# A nanobody against the UPF0125 protein HAPS_0712

A tyrosine on a strand of HAPS_0712, a UPF0125 protein from Gammaproteobacteria, presents its ring to the nanobody studied here. It belongs to a site where aromatic and aliphatic side chains lie among charged ones. Every structure and binding effect below is computed, and however plausible, none has been measured.

Target sequence: MVSDTQKIVVEVIYAYPEKYFYKKMELDNPLSIQNVILQSGVLQKHTEIDLRENKVGVFSRPAKLTDMVENGDRIEIYRPLIADPKEIRRKRAEEQKK

Starting nanobody: DVQLVESGGGLVQAGGSLGLSCAASGTSISSGFAGWYRQAPGKQREMVATSFTADRTSYADSAKGRFTISRDNAKNTVYLQMNSLKPEDTAVYYCNYLRLGAYSGDGNYWGQGTQVTVSS

Predicted starting complex, target first:
Amino acid sequence: MVSDTQKIVVEVIYAYPEKYFYKKMELDNPLSIQNVILQSGVLQKHTEIDLRENKVGVFSRPAKLTDMVENGDRIEIYRPLIADPKEIRRKRAEEQKK
Amino acid sequence: DVQLVESGGGLVQAGGSLGLSCAASGTSISSGFAGWYRQAPGKQREMVATSFTADRTSYADSAKGRFTISRDNAKNTVYLQMNSLKPEDTAVYYCNYLRLGAYSGDGNYWGQGTQVTVSS
């Protein structure tokens, strides 16, 4: 494989109450969002994250785990909905009032 | 309703300076990340600077040493001081606020943007 000297700089952010995970990563090649999340170490540090449940986005837009990252992307892992039954019940009530 | 309103953009010659402001309403910026992103025509949006809740910051390599992000929590406002501007800094600059504990993109807010144009 020919060496690729271009670098792709991405960020991984997991923002939860009062704390956060943040990692700036420099990649030699494009990776899928899932692979960036795996390489970041966030899942090992925060075992409550389940990528089937947590919503993931790039710049506020929903994103698929299979999407390839681009230079400058900020991958956003959001708080799991099922971690607090009272908040789930409250959110469902708010959605119904729409 | 949460609103973020950018101001301070304009036309400036290369080597010049501009200060951007982002006034937030409907939320307190002390409870999350506040930052600046930019998008030039035909290019992807990119991070310029981010201020975390503990006065920790991150800058794009292109901005380090030239740009400074700061907050005034009492005024609910985040700032970007841009010095030594280059034509490649020409872009629409967007304010971003990500609330800690958000469940989805609903807690991730963006302003409408302010145009910065740097002439050579």

Numbering runs sequentially along each chain, with no antibody scheme. The tyrosine is target Tyr20, which initially meets the binder's CDR1 and CDR2. CDR3 reaches from target Ala15 to Leu81, and the framework covers target Phe59 and Arg74. Mutations are always in the binder, and each variant is compared with the reference, the best design up to that point.

## CDR3 beside target Tyr78

Ser104→Pro, in CDR3, gives higher predicted affinity. Serine only grazes target Tyr78, whereas proline rests against Lys55, Tyr78 and Leu81. Binder Leu100 also gains contact with target Lys19. The ring probably supplies a better nonpolar surface and may steady the loop. This variant becomes the reference.

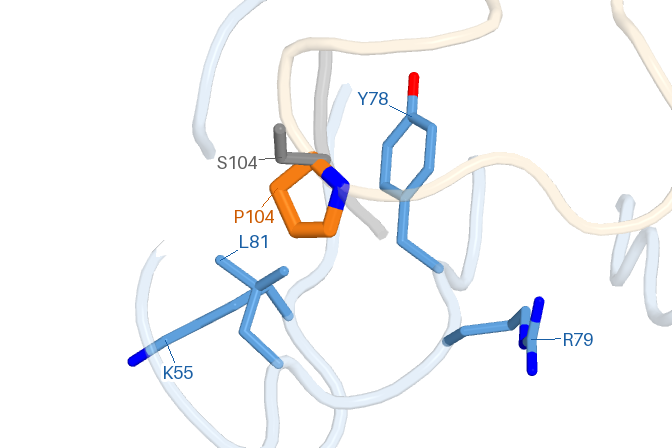
Ser104→Pro near target Lys55, Tyr78, Arg79 and Leu81, with the old side chain gray, the new one orange and target residues blue. The close-ups each come from a single predicted structure, whose polar contacts are dashed; the description keeps to bonds found in a majority of the models.

With Ala102→Met, also in CDR3, computed binding goes down. Alanine lies against target Tyr78 and forms a backbone hydrogen bond with Arg79. Methionine keeps both, reaches Glu76 and adds a backbone bond to Ala15. However, binder Leu98 leaves target Ala15, and binder Leu100 trades Glu18 and Lys19 for Pro17. The extra bulk seems to displace its neighbours.

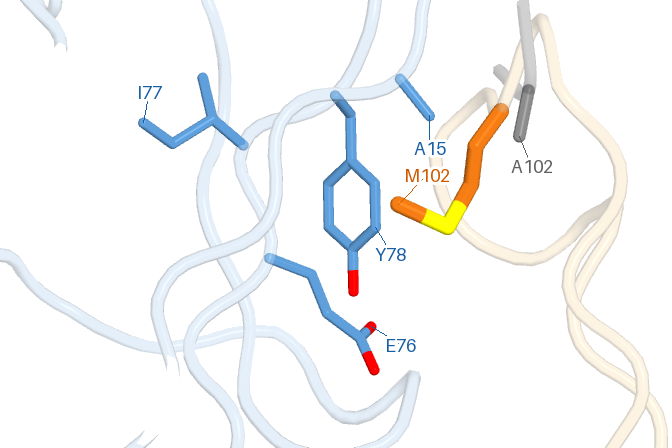
Ala102→Met with target Ala15, Glu76, Ile77 and Tyr78.

## CDR2 at the edge of the tyrosines

Arg56→Met is predicted to be harmful. This CDR2 arginine just brushes target Tyr20 and Tyr22, and methionine brushes only Tyr22. Binder Phe33 and Thr50 gain contact with Tyr22 as Phe52 loses it, while binder Leu100 leaves target Glu18 and Lys19. Any cost may be indirect, since position 56 makes so little contact itself.

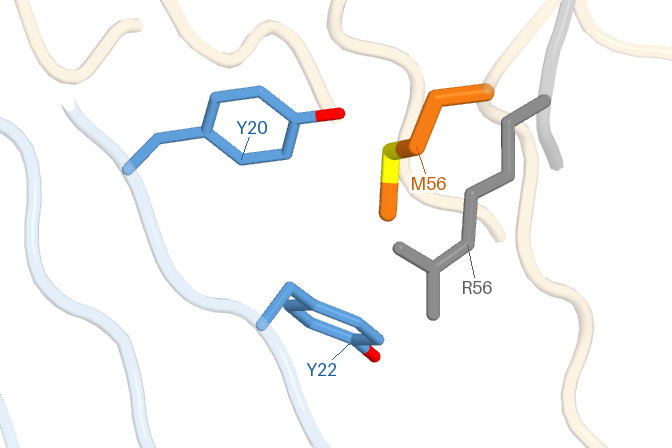
Arg56→Met beside target Tyr20 and Tyr22.

## CDR3 along target Ala15 and Arg79

The modelled interaction gets weaker with Gly101→Ser. The backbone of this CDR3 glycine hydrogen-bonds to target Ala15 and Arg79. Serine still bonds to both and touches Pro17, but binder Leu98 loses target Ala15 and binder Leu100 loses Lys19. Even a small side chain may disturb the way the loop settles here.

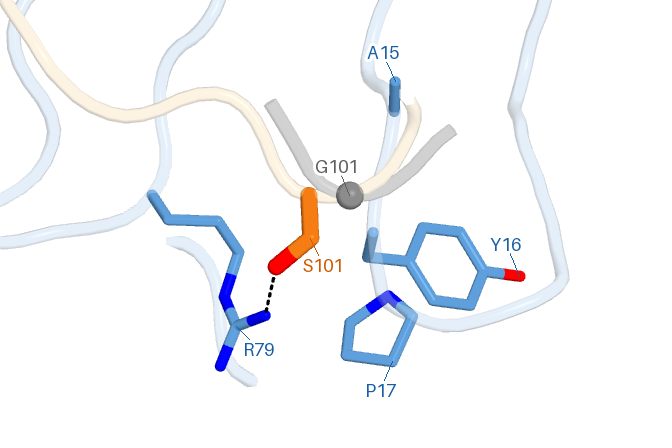
Gly101→Ser among target Ala15, Tyr16, Pro17 and Arg79.

Ala102→Val lowers predicted affinity. Valine loses alanine's contact with target Tyr78 and its backbone bond to Arg79, and merely skims Arg79 and Leu81. Binder Leu98 and Leu100 again lose contacts. Taken with methionine, this suggests that position 102 has little room to spare.

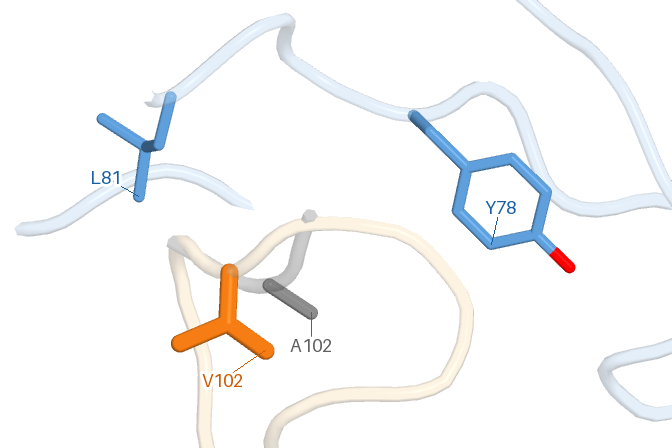
Ala102→Val near target Tyr78 and Leu81.

Leu98→Glu, in CDR3, is predicted to be very harmful. Leucine covers target Ile13 and Ala15, whereas the glutamate variant cannot be placed reliably on the target, leaving its contacts unknown. A likely reason is the cost of stripping water from a carboxylate against a nonpolar patch.

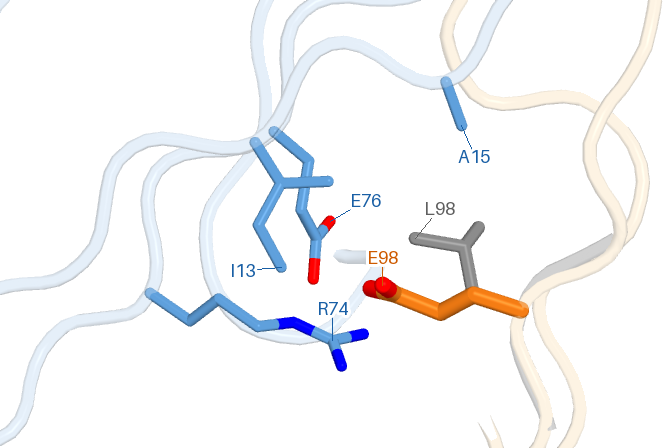
Leu98→Glu, laid onto the earlier design's pose, with target Ile13, Ala15, Arg74 and Glu76.

## The surface around target Tyr20

Computed binding goes down with Phe52→Asp in CDR2. Phenylalanine lies against both target Tyr20 and Tyr22. Aspartate touches and hydrogen-bonds to Tyr20 but gives up Tyr22, as does binder Ser58. The new bond apparently cannot replace a broad aromatic contact.

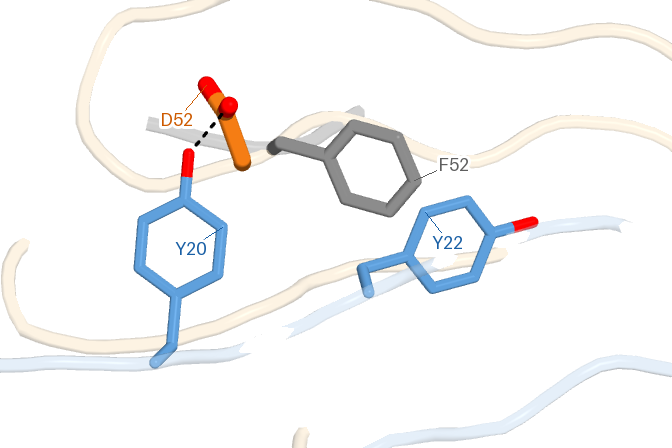
Phe52→Asp beside target Tyr20 and Tyr22.

Phe33→Asn, in CDR1, makes the modelled interaction much weaker. The phenylalanine spans target Ile13 and Tyr20, and with asparagine no trustworthy binding arrangement emerges. A small polar amide is probably a poor cover for this hydrophobic surface.

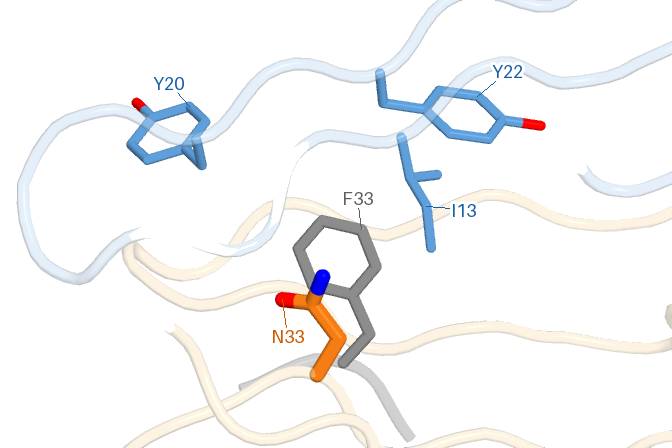
Phe33→Asn with target Ile13, Tyr20 and Tyr22.

Predicted affinity is lower for Leu100→Ile in CDR3. Leucine reaches target Ala15, Glu18, Lys19 and Tyr20, while isoleucine meets Ala15 and Pro17. Binder Phe33 gains contact with Ala15 as Leu98 loses it. The two isomers are similarly hydrophobic, so shape is the likely difference: isoleucine branches closer to the backbone.

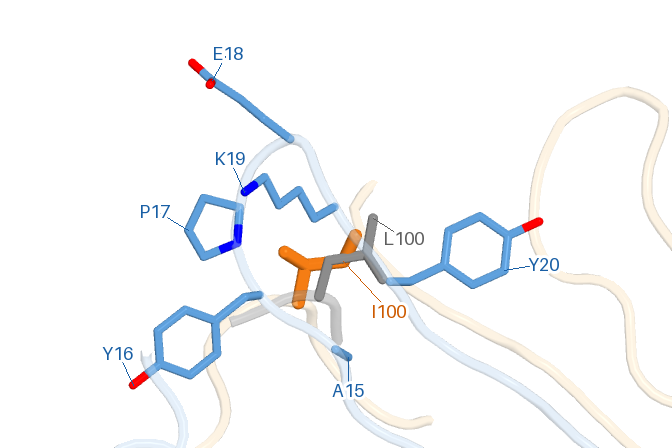
Leu100→Ile along target Ala15 to Tyr20.

## CDR3 across target Arg79 and Ala15

Tyr103→Arg, in CDR3, is predicted to be helpful. Tyrosine hydrogen-bonds to target Arg79 and contacts Arg79 and Leu81. Arginine lies along Arg79, reaches Ile82 and hydrogen-bonds to the backbone of Pro80. It also brings two positive charges close together, but the new contacts appear to outweigh the repulsion. The reference now carries Ser104→Pro/Tyr103→Arg.

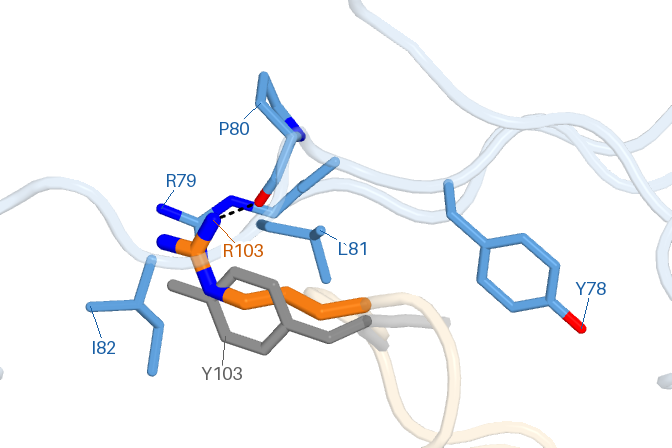
Tyr103→Arg along target Tyr78 to Ile82.

With Leu100→Gly, computed binding goes down sharply. Leucine's contacts with target Ala15, Glu18, Lys19 and Tyr20 give way to faint ones with Ala15 and Tyr16, and binder Asn108 loses a hydrogen bond to target Arg74. Removing the side chain probably leaves this surface uncovered and loosens the loop.

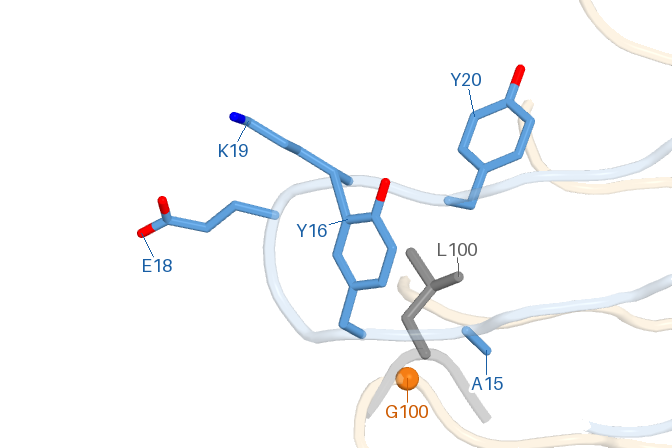
Leu100→Gly with target Ala15, Tyr16, Glu18, Lys19 and Tyr20.

Gly101→Tyr gives much lower predicted affinity. The backbone bond to target Ala15 survives, and the ring adds contacts with Tyr16, Pro17 and Arg79. Yet binder Arg103 loses its bond to target Pro80, and binder Leu100 loses Glu18. As with serine, a side chain here seems to gain contacts at the expense of the surrounding loop.

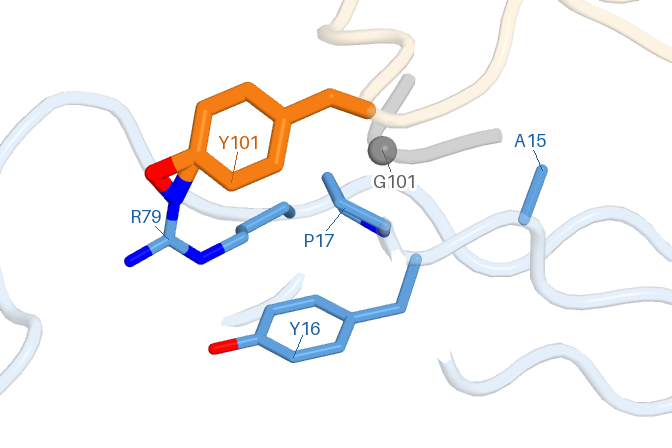
Gly101→Tyr among target Ala15, Tyr16, Pro17 and Arg79.

The modelled interaction weakens with Arg103→His. Histidine touches target Arg79 and Leu81, much as tyrosine does, but lacks arginine's contact with Ile82 and its bond to the Pro80 backbone. Arginine's reach and hydrogen bonding seem to matter more than relieving the like-charge pairing.

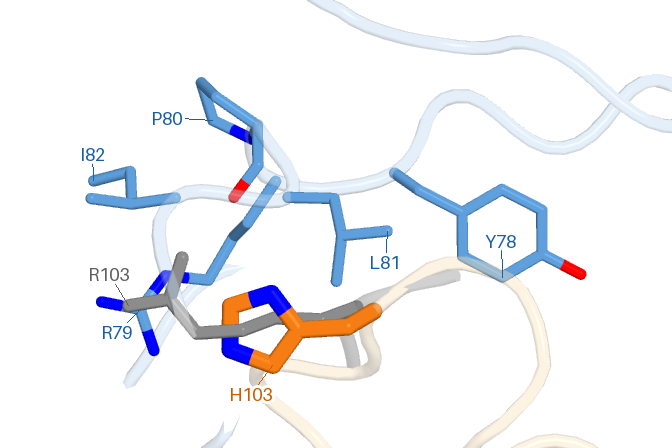
Arg103→His along target Tyr78 to Ile82.

Leu100→Arg is predicted to be strongly harmful. Arginine hydrogen-bonds to the backbone of target Tyr16 and Lys19 and touches Pro17 and Tyr20, but loses leucine's nonpolar contacts with Ala15, Glu18 and Lys19. The bonds may not repay the cost of partly burying a charge where a compact hydrocarbon fits.

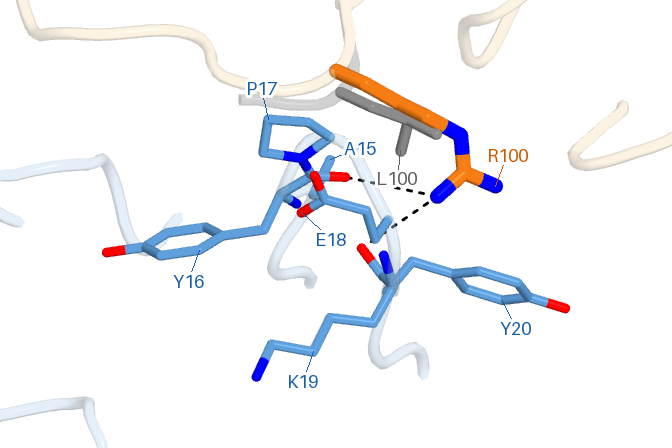
Leu100→Arg along target Ala15 to Tyr20.

## CDR1 and CDR2 over the target strands

Predicted affinity is far lower with Arg56→Glu. Glutamate replaces arginine's glancing contacts with a hydrogen bond to target Tyr20, while binder Leu98 loses target Ala15 and binder Leu100 loses Glu18. Both replacements at position 56 remove a positive charge and unsettle CDR3 contacts, though the contacts do not explain the size of this drop.

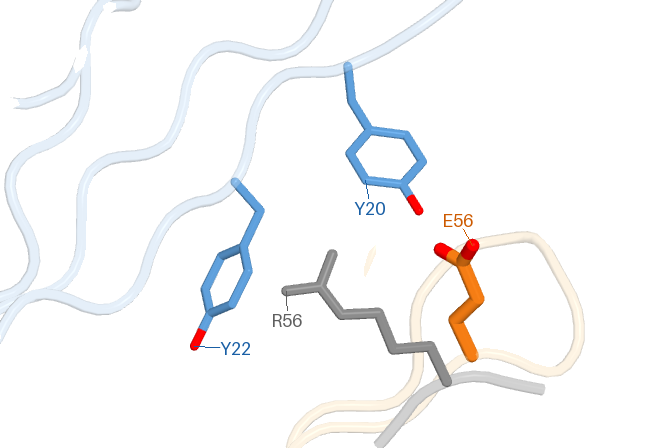
Arg56→Glu beside target Tyr20 and Tyr22.

Computed binding goes up with Phe33→Leu. Leucine meets the same target residues, Ile13 and Tyr20. Binder Gly101 gains a backbone bond with target Tyr16, while binder Leu100 loses Ala15. Set beside asparagine, this suggests that position 33 needs hydrophobicity but no ring, and the smaller leucine may let CDR3 settle better. The mutation joins the reference.

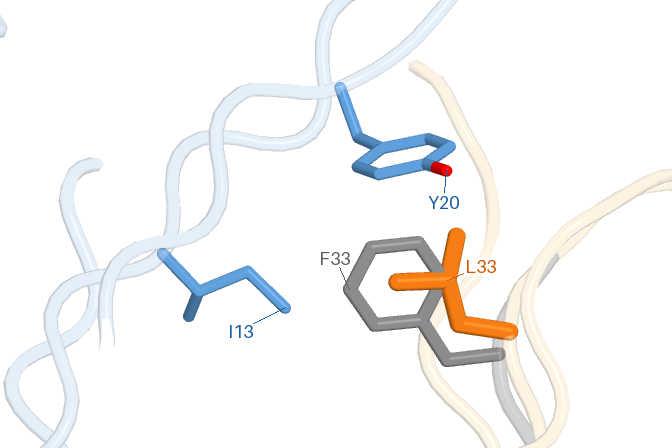
Phe33→Leu against target Ile13 and Tyr20.

Thr50→Pro, in CDR2, greatly weakens the modelled interaction. Threonine hardly reaches target Glu11, proline only grazes Glu11 and Tyr22, and binder Ser58 gains contact with Tyr22. These small changes do not account for the result. Proline lacks a backbone NH and may distort the nanobody's own strand.

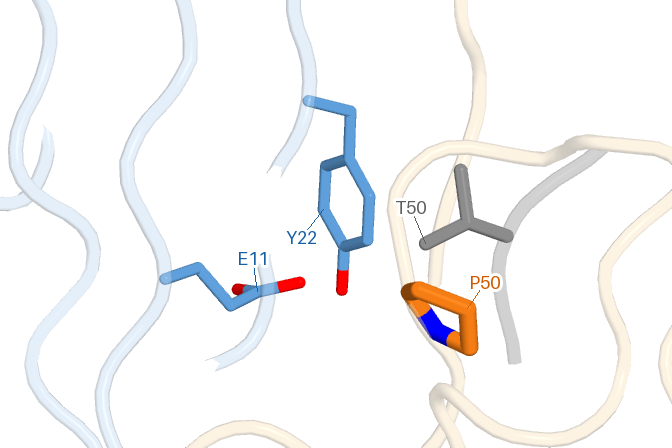
Thr50→Pro near target Glu11 and Tyr22.

Phe52→Ser lowers predicted affinity by a large margin. Like aspartate, serine touches and hydrogen-bonds to target Tyr20 but abandons Tyr22. Both results point to the value of a side chain broad enough to meet the two rings.

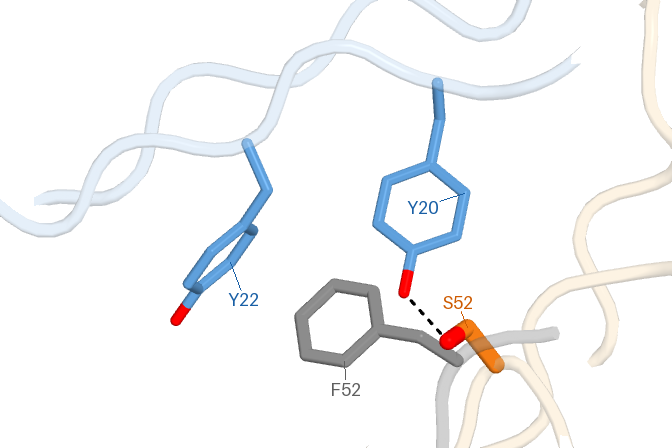
Phe52→Ser beside target Tyr20 and Tyr22.

## CDR3 between target Lys55 and Leu81

Pro104→Ser, which restores the starting residue, is predicted to be very harmful. Serine keeps contact with target Lys55 but loses Tyr78 and Leu81, although binder Arg103 picks up Pro80 and Leu81. Farther away, binder Tyr37 and Met47 lose their contacts with target Glu11. Proline's fit appears to matter in this background too.

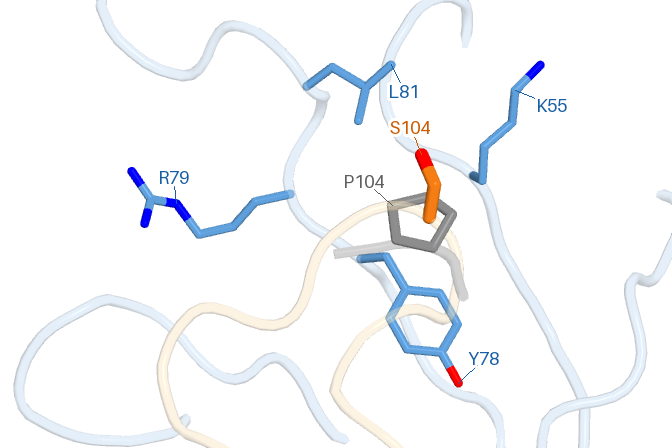
Pro104→Ser near target Lys55, Tyr78, Arg79 and Leu81.

## The whole interface

The best design carries Phe33→Leu/Tyr103→Arg/Ser104→Pro. Its predicted affinity is much higher than that of the starting nanobody, and its interface is modelled with confidence.

Final nanobody: DVQLVESGGGLVQAGGSLGLSCAASGTSISSGLAGWYRQAPGKQREMVATSFTADRTSYADSAKGRFTISRDNAKNTVYLQMNSLKPEDTAVYYCNYLRLGARPGDGNYWGQGTQVTVSS

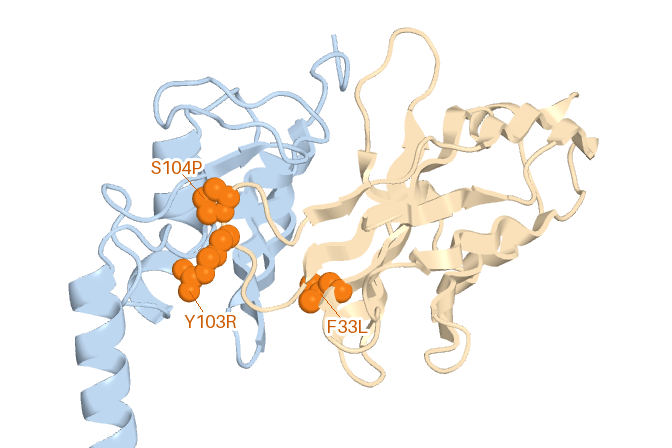
The final complex, with the target pale blue, the binder pale orange and side chains that differ from the start as orange spheres.

The predictions favor nonpolar cover for the target surface running from Ile13 to Tyr22. That means leucine at binder positions 33 and 98 over target Ile13, Ala15 and Tyr20, phenylalanine at binder position 52 across both tyrosines, and leucine at 100 against target Glu18 and Lys19.

In the rest of CDR3, they favor small residues at binder Gly101 and Ala102, whose backbones bond to target Ala15, Tyr16 and Arg79. Binder Arg103 supplies the length to reach target Pro80 and Ile82, and binder Pro104 fits against target Lys55, Tyr78 and Leu81.

Other contacts are present but untested by mutation. Binder Tyr37 and Trp110 lie against target Phe59, binder Asn96 and Asn108 hydrogen-bond to target Arg74, and binder Asp61 forms a salt bridge with target Lys24.

The models disfavor polar or charged replacements at binder positions 33, 52, 98 and 100, added bulk at 101 and 102, proline at 50 and the loss of Arg56. On this target, a new hydrogen bond is not expected to help if it costs the nonpolar contacts around it.